The target is a bacterial YHS domain-containing protein.

Target sequence: MGPIVDADWALYHLSRVLWDPIDPRRLGSLEDSLQYRVNGEVYRFASAATLRRFMRTPELWAGVVRDPITTRRFVPSSRSPAAYWFGGPYFFESESTKAEFLTDPVRYQIIRRM

Starting minibinder sequence: SPLEEALKLLQEIIELIELFVDKPATAAQLKELERLAKKFRKAVKKFRKQVKREANAPDGKQNKLYLSDLEYDDQVLVLFIAHVRRKVKERNQ

Modelled complex:
């Protein structure tokens, strides 16, 4: 009898973001200095230049993320409410879900294995 | 390359699994997941052979890390697919 082995468990454990989101023909590096988090998801980069470009406007490059309160998938924009938590930004579908997240970020944060 | 093939298949697998977060997998989706997972395992086996052959190449250490991650991913898929099979079987009984 192990832990719950559902879709969320599988998505947590699988190597999810190995391709550079700025230059998707290049593999992201495994170096700790070439990674960044958005909504708890880990993105990896082939170079410092692509990392820096991603960090300037992560909402343009992250693709689909998950609101940590509703668990729904959405594509963030420059108008998405945001807060910084534990290594990177979280984008939200609404000010309401941002406010709820901030009441207890540890409870709602999304954690992915590196 | 075997690495690129494995990563491409893993991405397809992840996209399929995301559909199961809100809805149970259908029998057809389970069959597709199993098909992709078999191809993924085959690509990982090819990559393992390449990593052994090229252990002393400039990228050898980094490729060993990729291989370790992909072999762990294969084990995650074994457990998850067993879970999905049980769920599909329960619905058909």
């Amino acid at each position: 009898m192990g832990p719950i082995v559902d879709a969320d468990w599988a998505l947590y454990h699988l190597s999810r973001v190995l391709w550079d989101p700025i230059d998707p023909r290049r593999l992201g590096s495994l170096e700790d200095s070439l990674q960044y988090r958005v909504n708890g998801e880990v993105y990896r980069f082939a170079s410092a230049a692509t990392l820096r470009r991603f960090m300037r406007t992560p909402e343009l490059w992250a693709g689909v993320v998950r609101d940590p309160i509703t668990t729904r998938r959405f594509v963030p924009s420059s108008r998405s409410p945001a807060a910084y938590w534990f290594g990177g930004p979280y984008f939200f579908e609404s000010e309401s879900t941002k406010a709820e997240f901030l009441t207890d970020p540890v409870r709602y944060q999304i954690i992915r294995r590196m | 390359s075997p690495l690129e093939e494995a990563l491409k298949l893993l991405q397809e697998i992840i996209e399929l699994i995301e559909l199961f977060v809100d809805k149970p997998a259908t029998a057809a989706q389970l069959k597709e997941l199993e098909r992709l997972a078999k191809k993924f395992r085959k690509a990982v086996k090819k990559f393992r052979k390449q990593v052994k052959r090229e252990a002393n190449a400039p990228d050898g250490k980094q490729n060993k890390l990729y291989l370790s991650d992909l072999e762990y991913d294969d084990q995650v898929l074994v457990l998850f697919i067993a879970h999905v099979r049980r769920k599909v079987k329960e619905r058909n009984q």

All structures and changes in binding described here are predicted by a computational model, and none is measured.

## Candidate 1

What does V21K/F80E do to the starting binder?

Predicted binding is much weaker, and the model cannot place the candidate reliably. The binder's V21, in helix 1, only grazes the target, while F80, in helix 3, lies against target V5, D6, A7 and A10. A charge probably suits that largely nonpolar patch poorly, though either mutation could contribute. The start remains the running best.

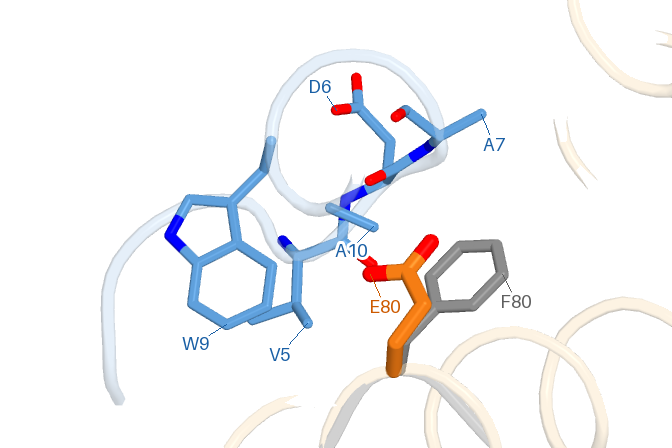
F80E laid onto the earlier pose, with the old side chain gray, the new one orange and target V5, D6, A7, W9 and A10 blue. The close-ups each come from a single predicted structure, whose polar contacts are dashed; some don't hold up in repeat predictions, and the text doesn't count them.

## Candidate 2

How does I14F, in helix 1, fare?

Predicted affinity is about the same. Isoleucine rests on target L14, whereas phenylalanine meets target L11, and new contacts appear elsewhere with target H13, V17 and W19. Trading one leucine partner for another seems an even exchange, and the mutation is not kept.

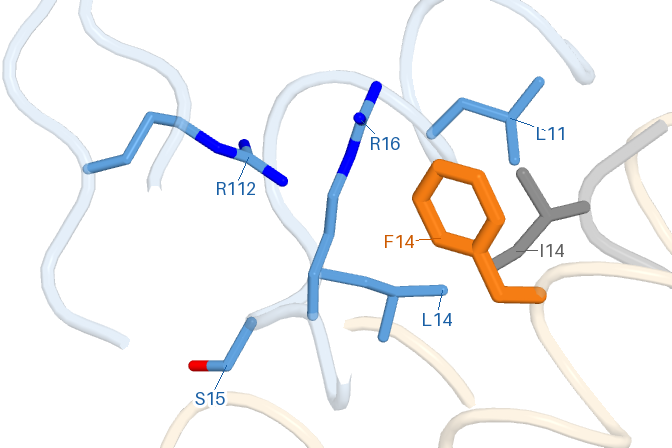
I14F beside target L11, L14, S15, R16 and R112.

## Candidate 3

What follows from L10K/Y72F/L77F?

Predicted affinity falls sharply, leaving no dependable pose. In the running best, binder L10 brushes target L14 and S15, Y72 hydrogen-bonds to target H13, and L77 sits against target L14. The new charge, the missing hydroxyl or the extra bulk could each be responsible.

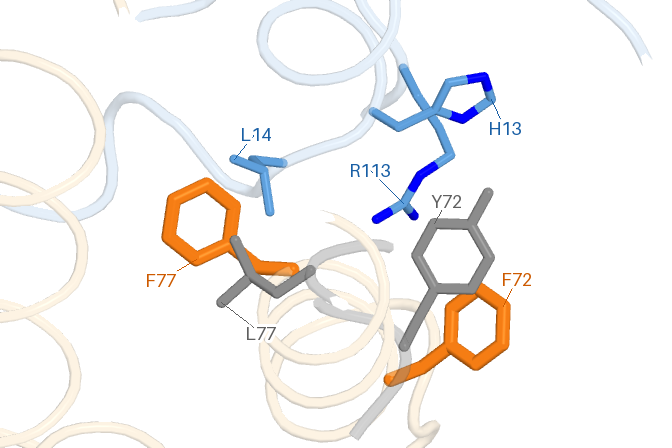
Y72F/L77F laid onto the earlier pose, near target H13, L14 and R113.

## Candidate 4

What happens with Q11V/I14M/E18N, all in helix 1?

The modelled interaction gets weaker, and its geometry is uncertain. Beforehand, binder Q11 has no steady partner, I14 touches target L14, and E18 forms a salt bridge with target R73. Neutral asparagine cannot keep that charge pairing, which is one possible cause.

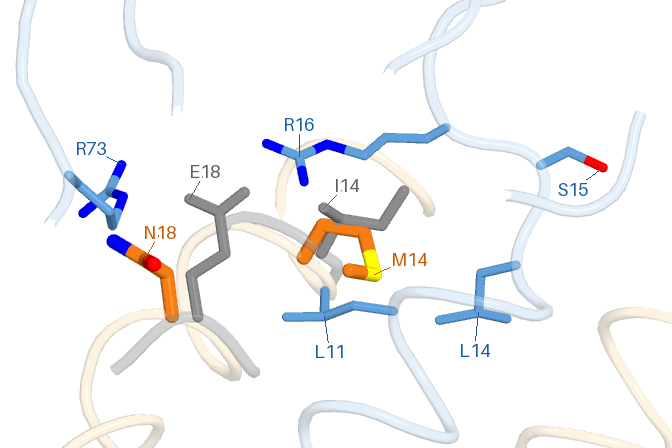
I14M/E18N laid onto the earlier pose, with target L11, L14, R16 and R73.

## Candidate 5

How does the complex respond to E4Y/V78T?

Predicted binding is stronger. Near the start of helix 1, E4 touches target W19, and tyrosine extends that contact to target L27. Binder position 78 has no steady partner either way, and binder H83 loses its hydrogen bond to the backbone of target V5. An aromatic ring plausibly suits the tryptophan and leucine, although neither mutation is tested alone. This becomes the running best.

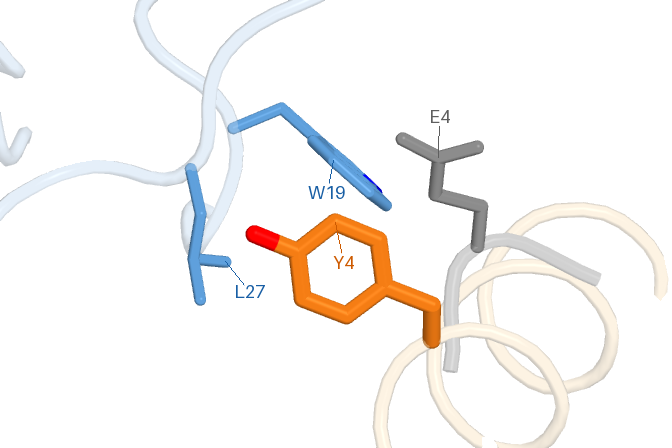
E4Y beside target W19 and L27.

## Candidate 6

What is the effect of L65K/Y66F/L79K, in helix 3?

Predicted affinity rises. Binder position 65 gives up target L30 and, as lysine, hydrogen-bonds to the backbone of target R113. F66 loses tyrosine's hydrogen bond to the backbone of target G28 and its contact with L27, but keeps L30 and reaches M114. K79 lies against target W9, as leucine does.

Lysine's long carbon chain can cover a ring while leaving its charge exposed, which may explain why that contact survives. The gain cannot be assigned to any single mutation, and all three enter the running best.

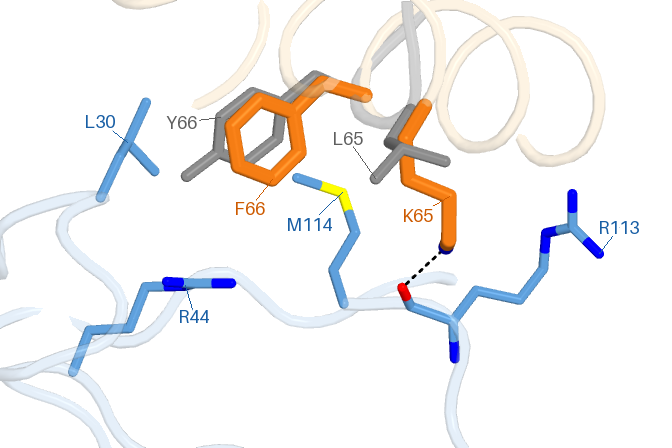
L65K/Y66F near target L30, R44, R113 and M114, with the old binder laid onto the new pose.

## Candidate 7

Where does Y4K/Q11L/F66Y lead?

It is predicted to diminish binding. Binder K4 touches target W19 and L27, while position 11 loses its contact with W19. Y66 regains the hydrogen bond to target G28 but leaves M114, and binder D69 loses its packing against target R113 and M114. Reduced contact with the target's C-terminal end may outweigh the restored bond.

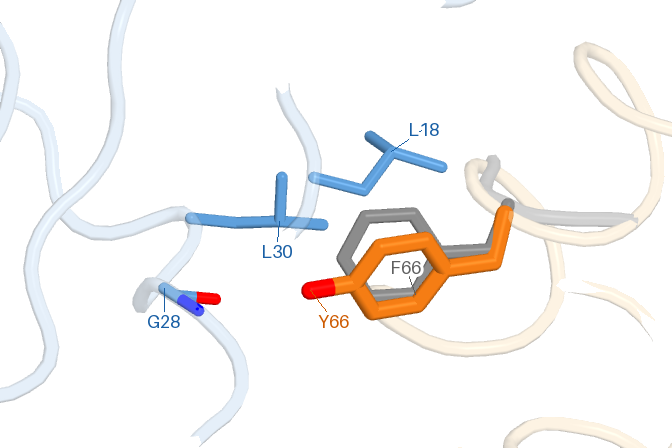
F66Y near target L18, G28 and L30, with the old binder laid onto the new pose.

## Candidate 8

What comes of Q11M/L70F?

The modelled interaction gets far weaker, with no trustworthy placement of the binder. In the running best, Q11 in helix 1 contacts target W19, and L70 in helix 3 just reaches target M114. More hydrophobic or bulkier side chains might seem to suit those partners, so the contacts do not explain the loss.

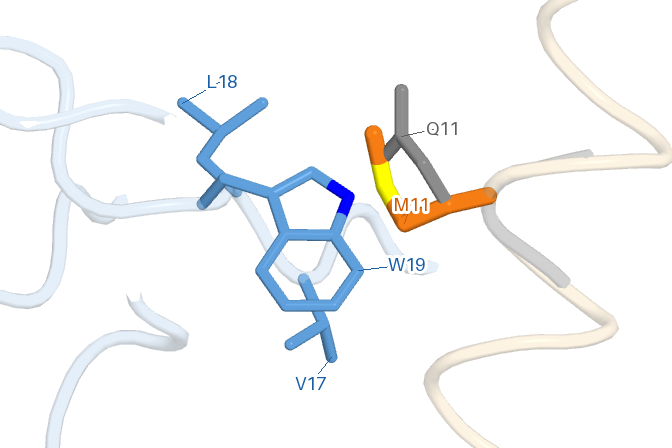
Q11M laid onto the earlier pose, beside target V17, L18 and W19.

## Candidate 9

What does the charge reversal K8E do?

Predicted binding is essentially unchanged. In helix 1, K8 leans on target W19, whereas glutamate hardly reaches it. Binder L10 also loses contact with target S15, and binder D69 its packing against target R113. The sign of the charge at position 8 appears to matter little, and K8 stays.

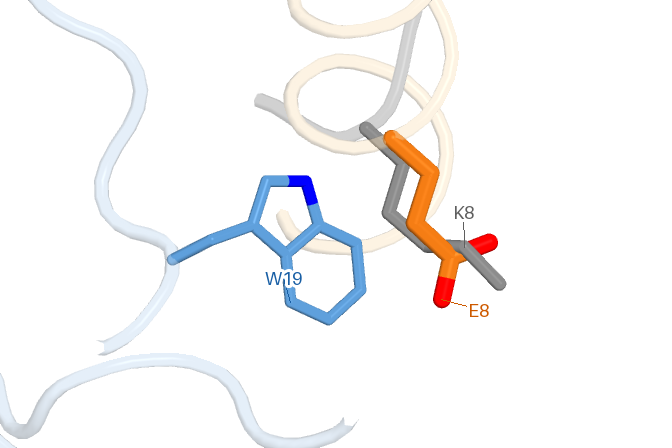
K8E next to target W19.

## Candidate 10

How does Y4K/F66N compare with the running best?

Predicted affinity falls. Binder K4 still touches target L27, but N66 only skims target L30, where phenylalanine covers both L30 and M114. A small polar side chain probably leaves this hydrophobic surface poorly covered, though losing the ring at position 4 may also count.

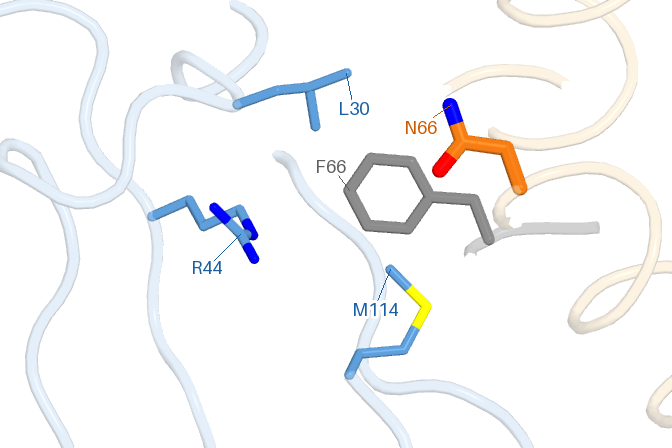
F66N with target L30, R44 and M114.

## Candidate 11

What happens when helix 3 carries F80W?

The mutation is predicted to destabilize the complex greatly, and no reliable pose emerges. Binder F80 fits against target D6, A7 and A10. Alanines let a ring lie close to the target helix, and the larger tryptophan may not fit the same space.

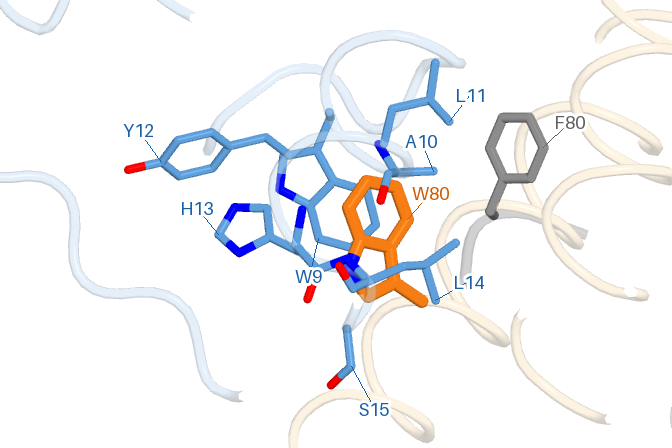
F80W laid onto the earlier pose, with target residues W9 through S15.

## Candidate 12

How does Y4K/K79L turn out?

Predicted binding is much weaker. Binder position 4 loses target L27 and finds no steady replacement, and binder K8 loses target W19. L79 keeps the contact with target W9. The start of helix 1 seems to loosen, but K4 does touch the target in candidates 7 and 10, so Y4K alone may not account for the drop.

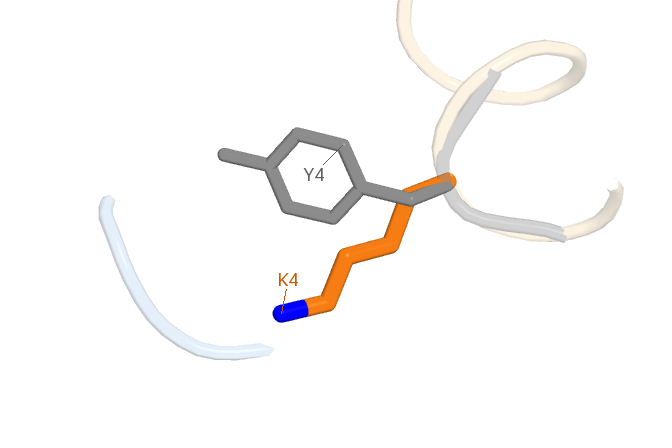
Y4K with the old binder laid onto the new pose and no target residue close enough to draw.

## Candidate 13

What does Y4A/V76I change?

The modelled interaction gets weaker. Alanine gives up tyrosine's contact with target L27 and only grazes W19. In helix 3, I76 meets the same target residues as valine: W9, H13 and L14. The lost ring is the more visible cause, though crowding by isoleucine cannot be excluded.

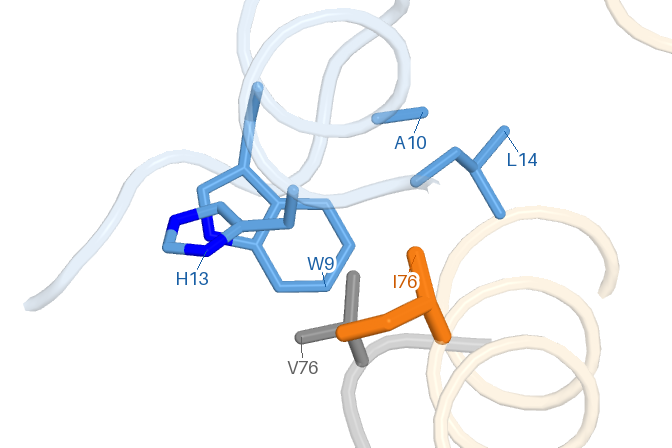
V76I among target W9, A10, H13 and L14.

## Candidate 14

What is the result of E18D/L70H?

Predicted affinity falls steeply, and the model settles on no credible arrangement. Binder E18 touches target L11 and forms a salt bridge with R73, which the shorter aspartate may struggle to reach. Histidine at binder position 70 also brings a polar ring near target M114. Their effects cannot be separated.

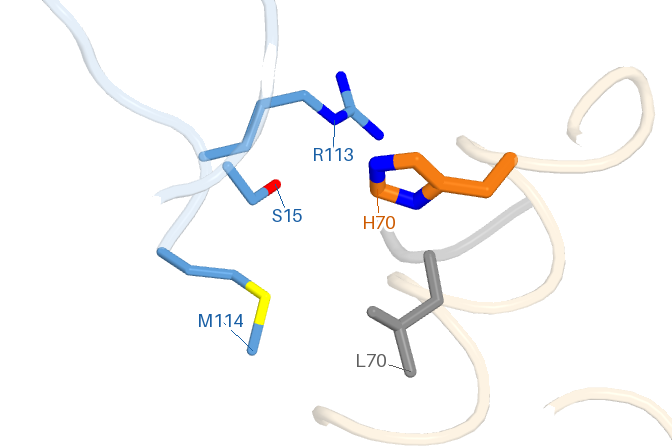
L70H laid onto the earlier pose, near target S15, R113 and M114.

## Candidate 15

How does D69I, in helix 3, affect the complex?

It is predicted to boost binding greatly. Aspartate lies against target R113 and M114, forming a salt bridge with R113. Isoleucine gives up that bridge and nestles against target L30 and M114, so this spot appears to favor a hydrophobic side chain over a charge pair.

Elsewhere, binder L7 gains target L27, and binder E15 and E18 form salt bridges with target R73 and R16, respectively. Binder Q11 loses target W19, and binder F66 loses target M114. D69I is the only mutation, so it earns the credit, and it joins the running best.

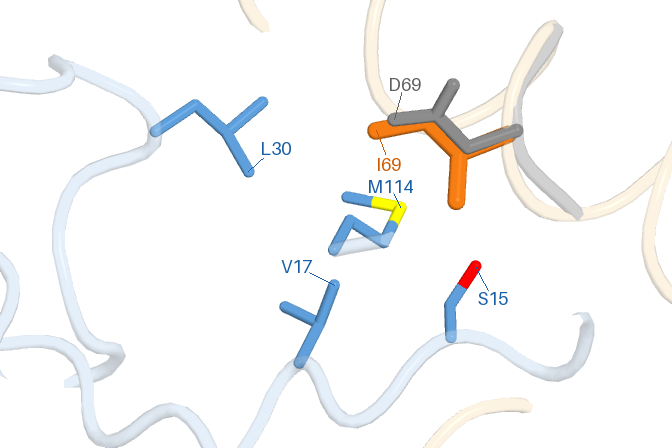
D69I with target S15, V17, L30 and M114, the old binder laid onto the new pose.

## Candidate 16

What does A57S do in a binder loop?

Predicted affinity stays about level. Neither alanine nor serine makes steady contact with the target, which probably explains why the added hydroxyl matters so little. The running best keeps A57.

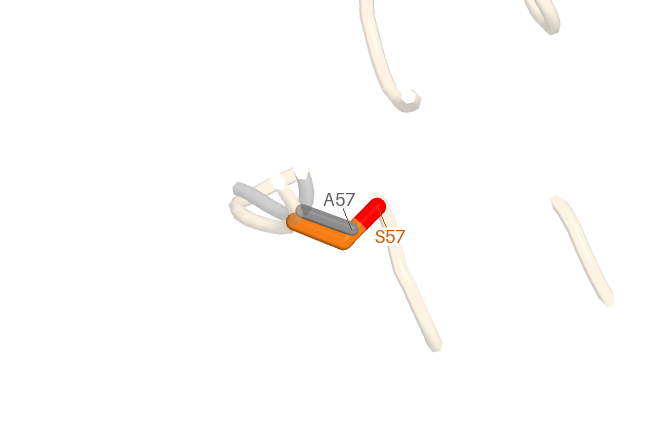
A57S, with no target residue near enough to draw.

## Candidate 17

How does L7V, in helix 1, fare?

Predicted binding is weaker. Leucine touches target V17 and L27, while valine touches L18, W19 and L27. Farther along the helix, binder E15 loses its salt bridge to target R73, and binder E18 switches from target R66 to R73. Valine is shorter and less suited to helices, so it may fit less well despite finding new neighbors.

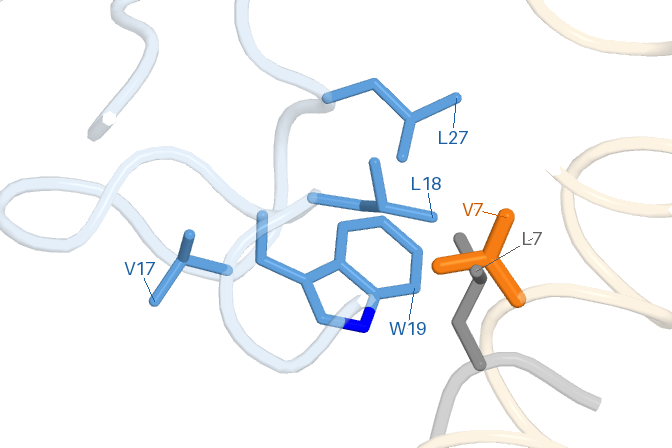
L7V beside target V17, L18, W19 and L27.

## Candidate 18

What follows from F20I, also in helix 1?

It is predicted to diminish binding severely. Both side chains only brush target A7, so direct contact does not explain the result. Binder E15 loses its salt bridge to target R73, and binder E18 trades target R16 for R73. The ring may help hold the binder's helices in position.

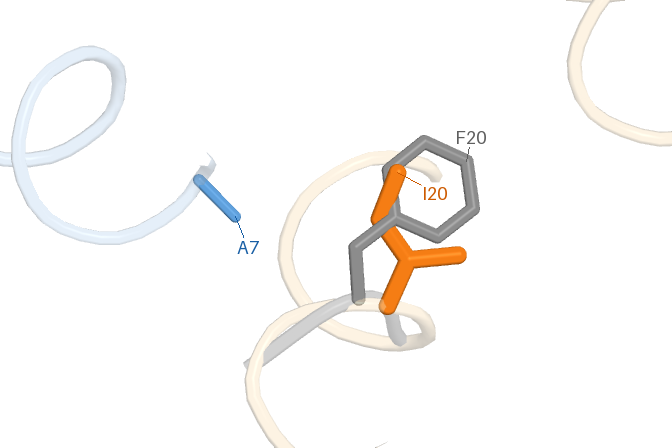
F20I near target A7, with the old binder laid onto the new pose.

## Candidate 19

What happens with L7V/F20I/A55P?

Predicted affinity falls. Binder V7 again exchanges target V17 for L18 and W19, I20 scarcely reaches target A7, and the loop residue P55 has no steady partner. The salt bridges shift as with F20I alone, but binder Q62 gains hydrogen bonds to target S29 and the backbone of L30. These may soften the loss, though the running best stands.

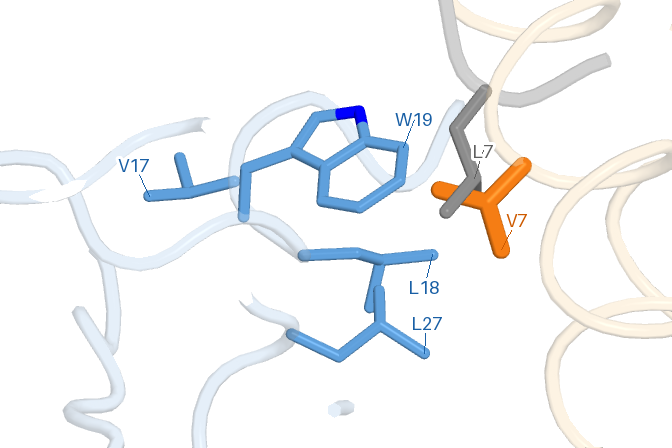
L7V in this candidate, with target V17, L18, W19 and L27.

## What this target wants

The best design overall carries E4Y/L65K/Y66F/D69I/V78T/L79K. Its predicted binding is much stronger than the start's, and its interface is modelled with confidence.

Final sequence: SPLYEALKLLQEIIELIELFVDKPATAAQLKELERLAKKFRKAVKKFRKQVKREANAPDGKQNKKFLSILEYDDQVLTKFIAHVRRKVKERNQ

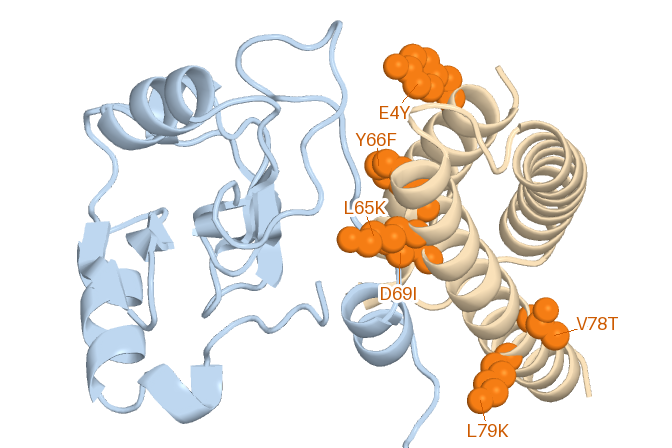
The whole final complex, with the target pale blue, the binder pale orange and side chains that differ from the start as orange spheres.

The predictions favor a largely hydrophobic face built from binder helices 1 and 3. On helix 3, the clearest preference is for a nonpolar side chain such as isoleucine at 69, against target L30 and M114, with F66 nearby on target V17 and L30. Binder V76 and L77 cover target L14, K79 lies along target W9, and F80 fits the patch around target A7 and A10. Hydrogen bonds run from binder Y72, D73 and H83 to target H13, S15 and the V5 backbone, respectively, though none is tested alone.

On helix 1, the predictions favor tyrosine at 4 for target W19 and L27, leucine at 7 for target V17 and L27, and phenylalanine at 20 despite its slight contact. Position 14 accepts isoleucine or phenylalanine, and I17 covers target A7, A10 and L11. The binder's acidic E15, E18 and nearby D22 pair with the target's R73, R16 and R66.

The mutations most clearly to avoid are F80W, F20I and L7V, each of which lowers predicted affinity alone. Combined mutations argue, less firmly, against a charge at 80, a small polar residue at 66, a shorter side chain at 18, and replacing Y4 or L70.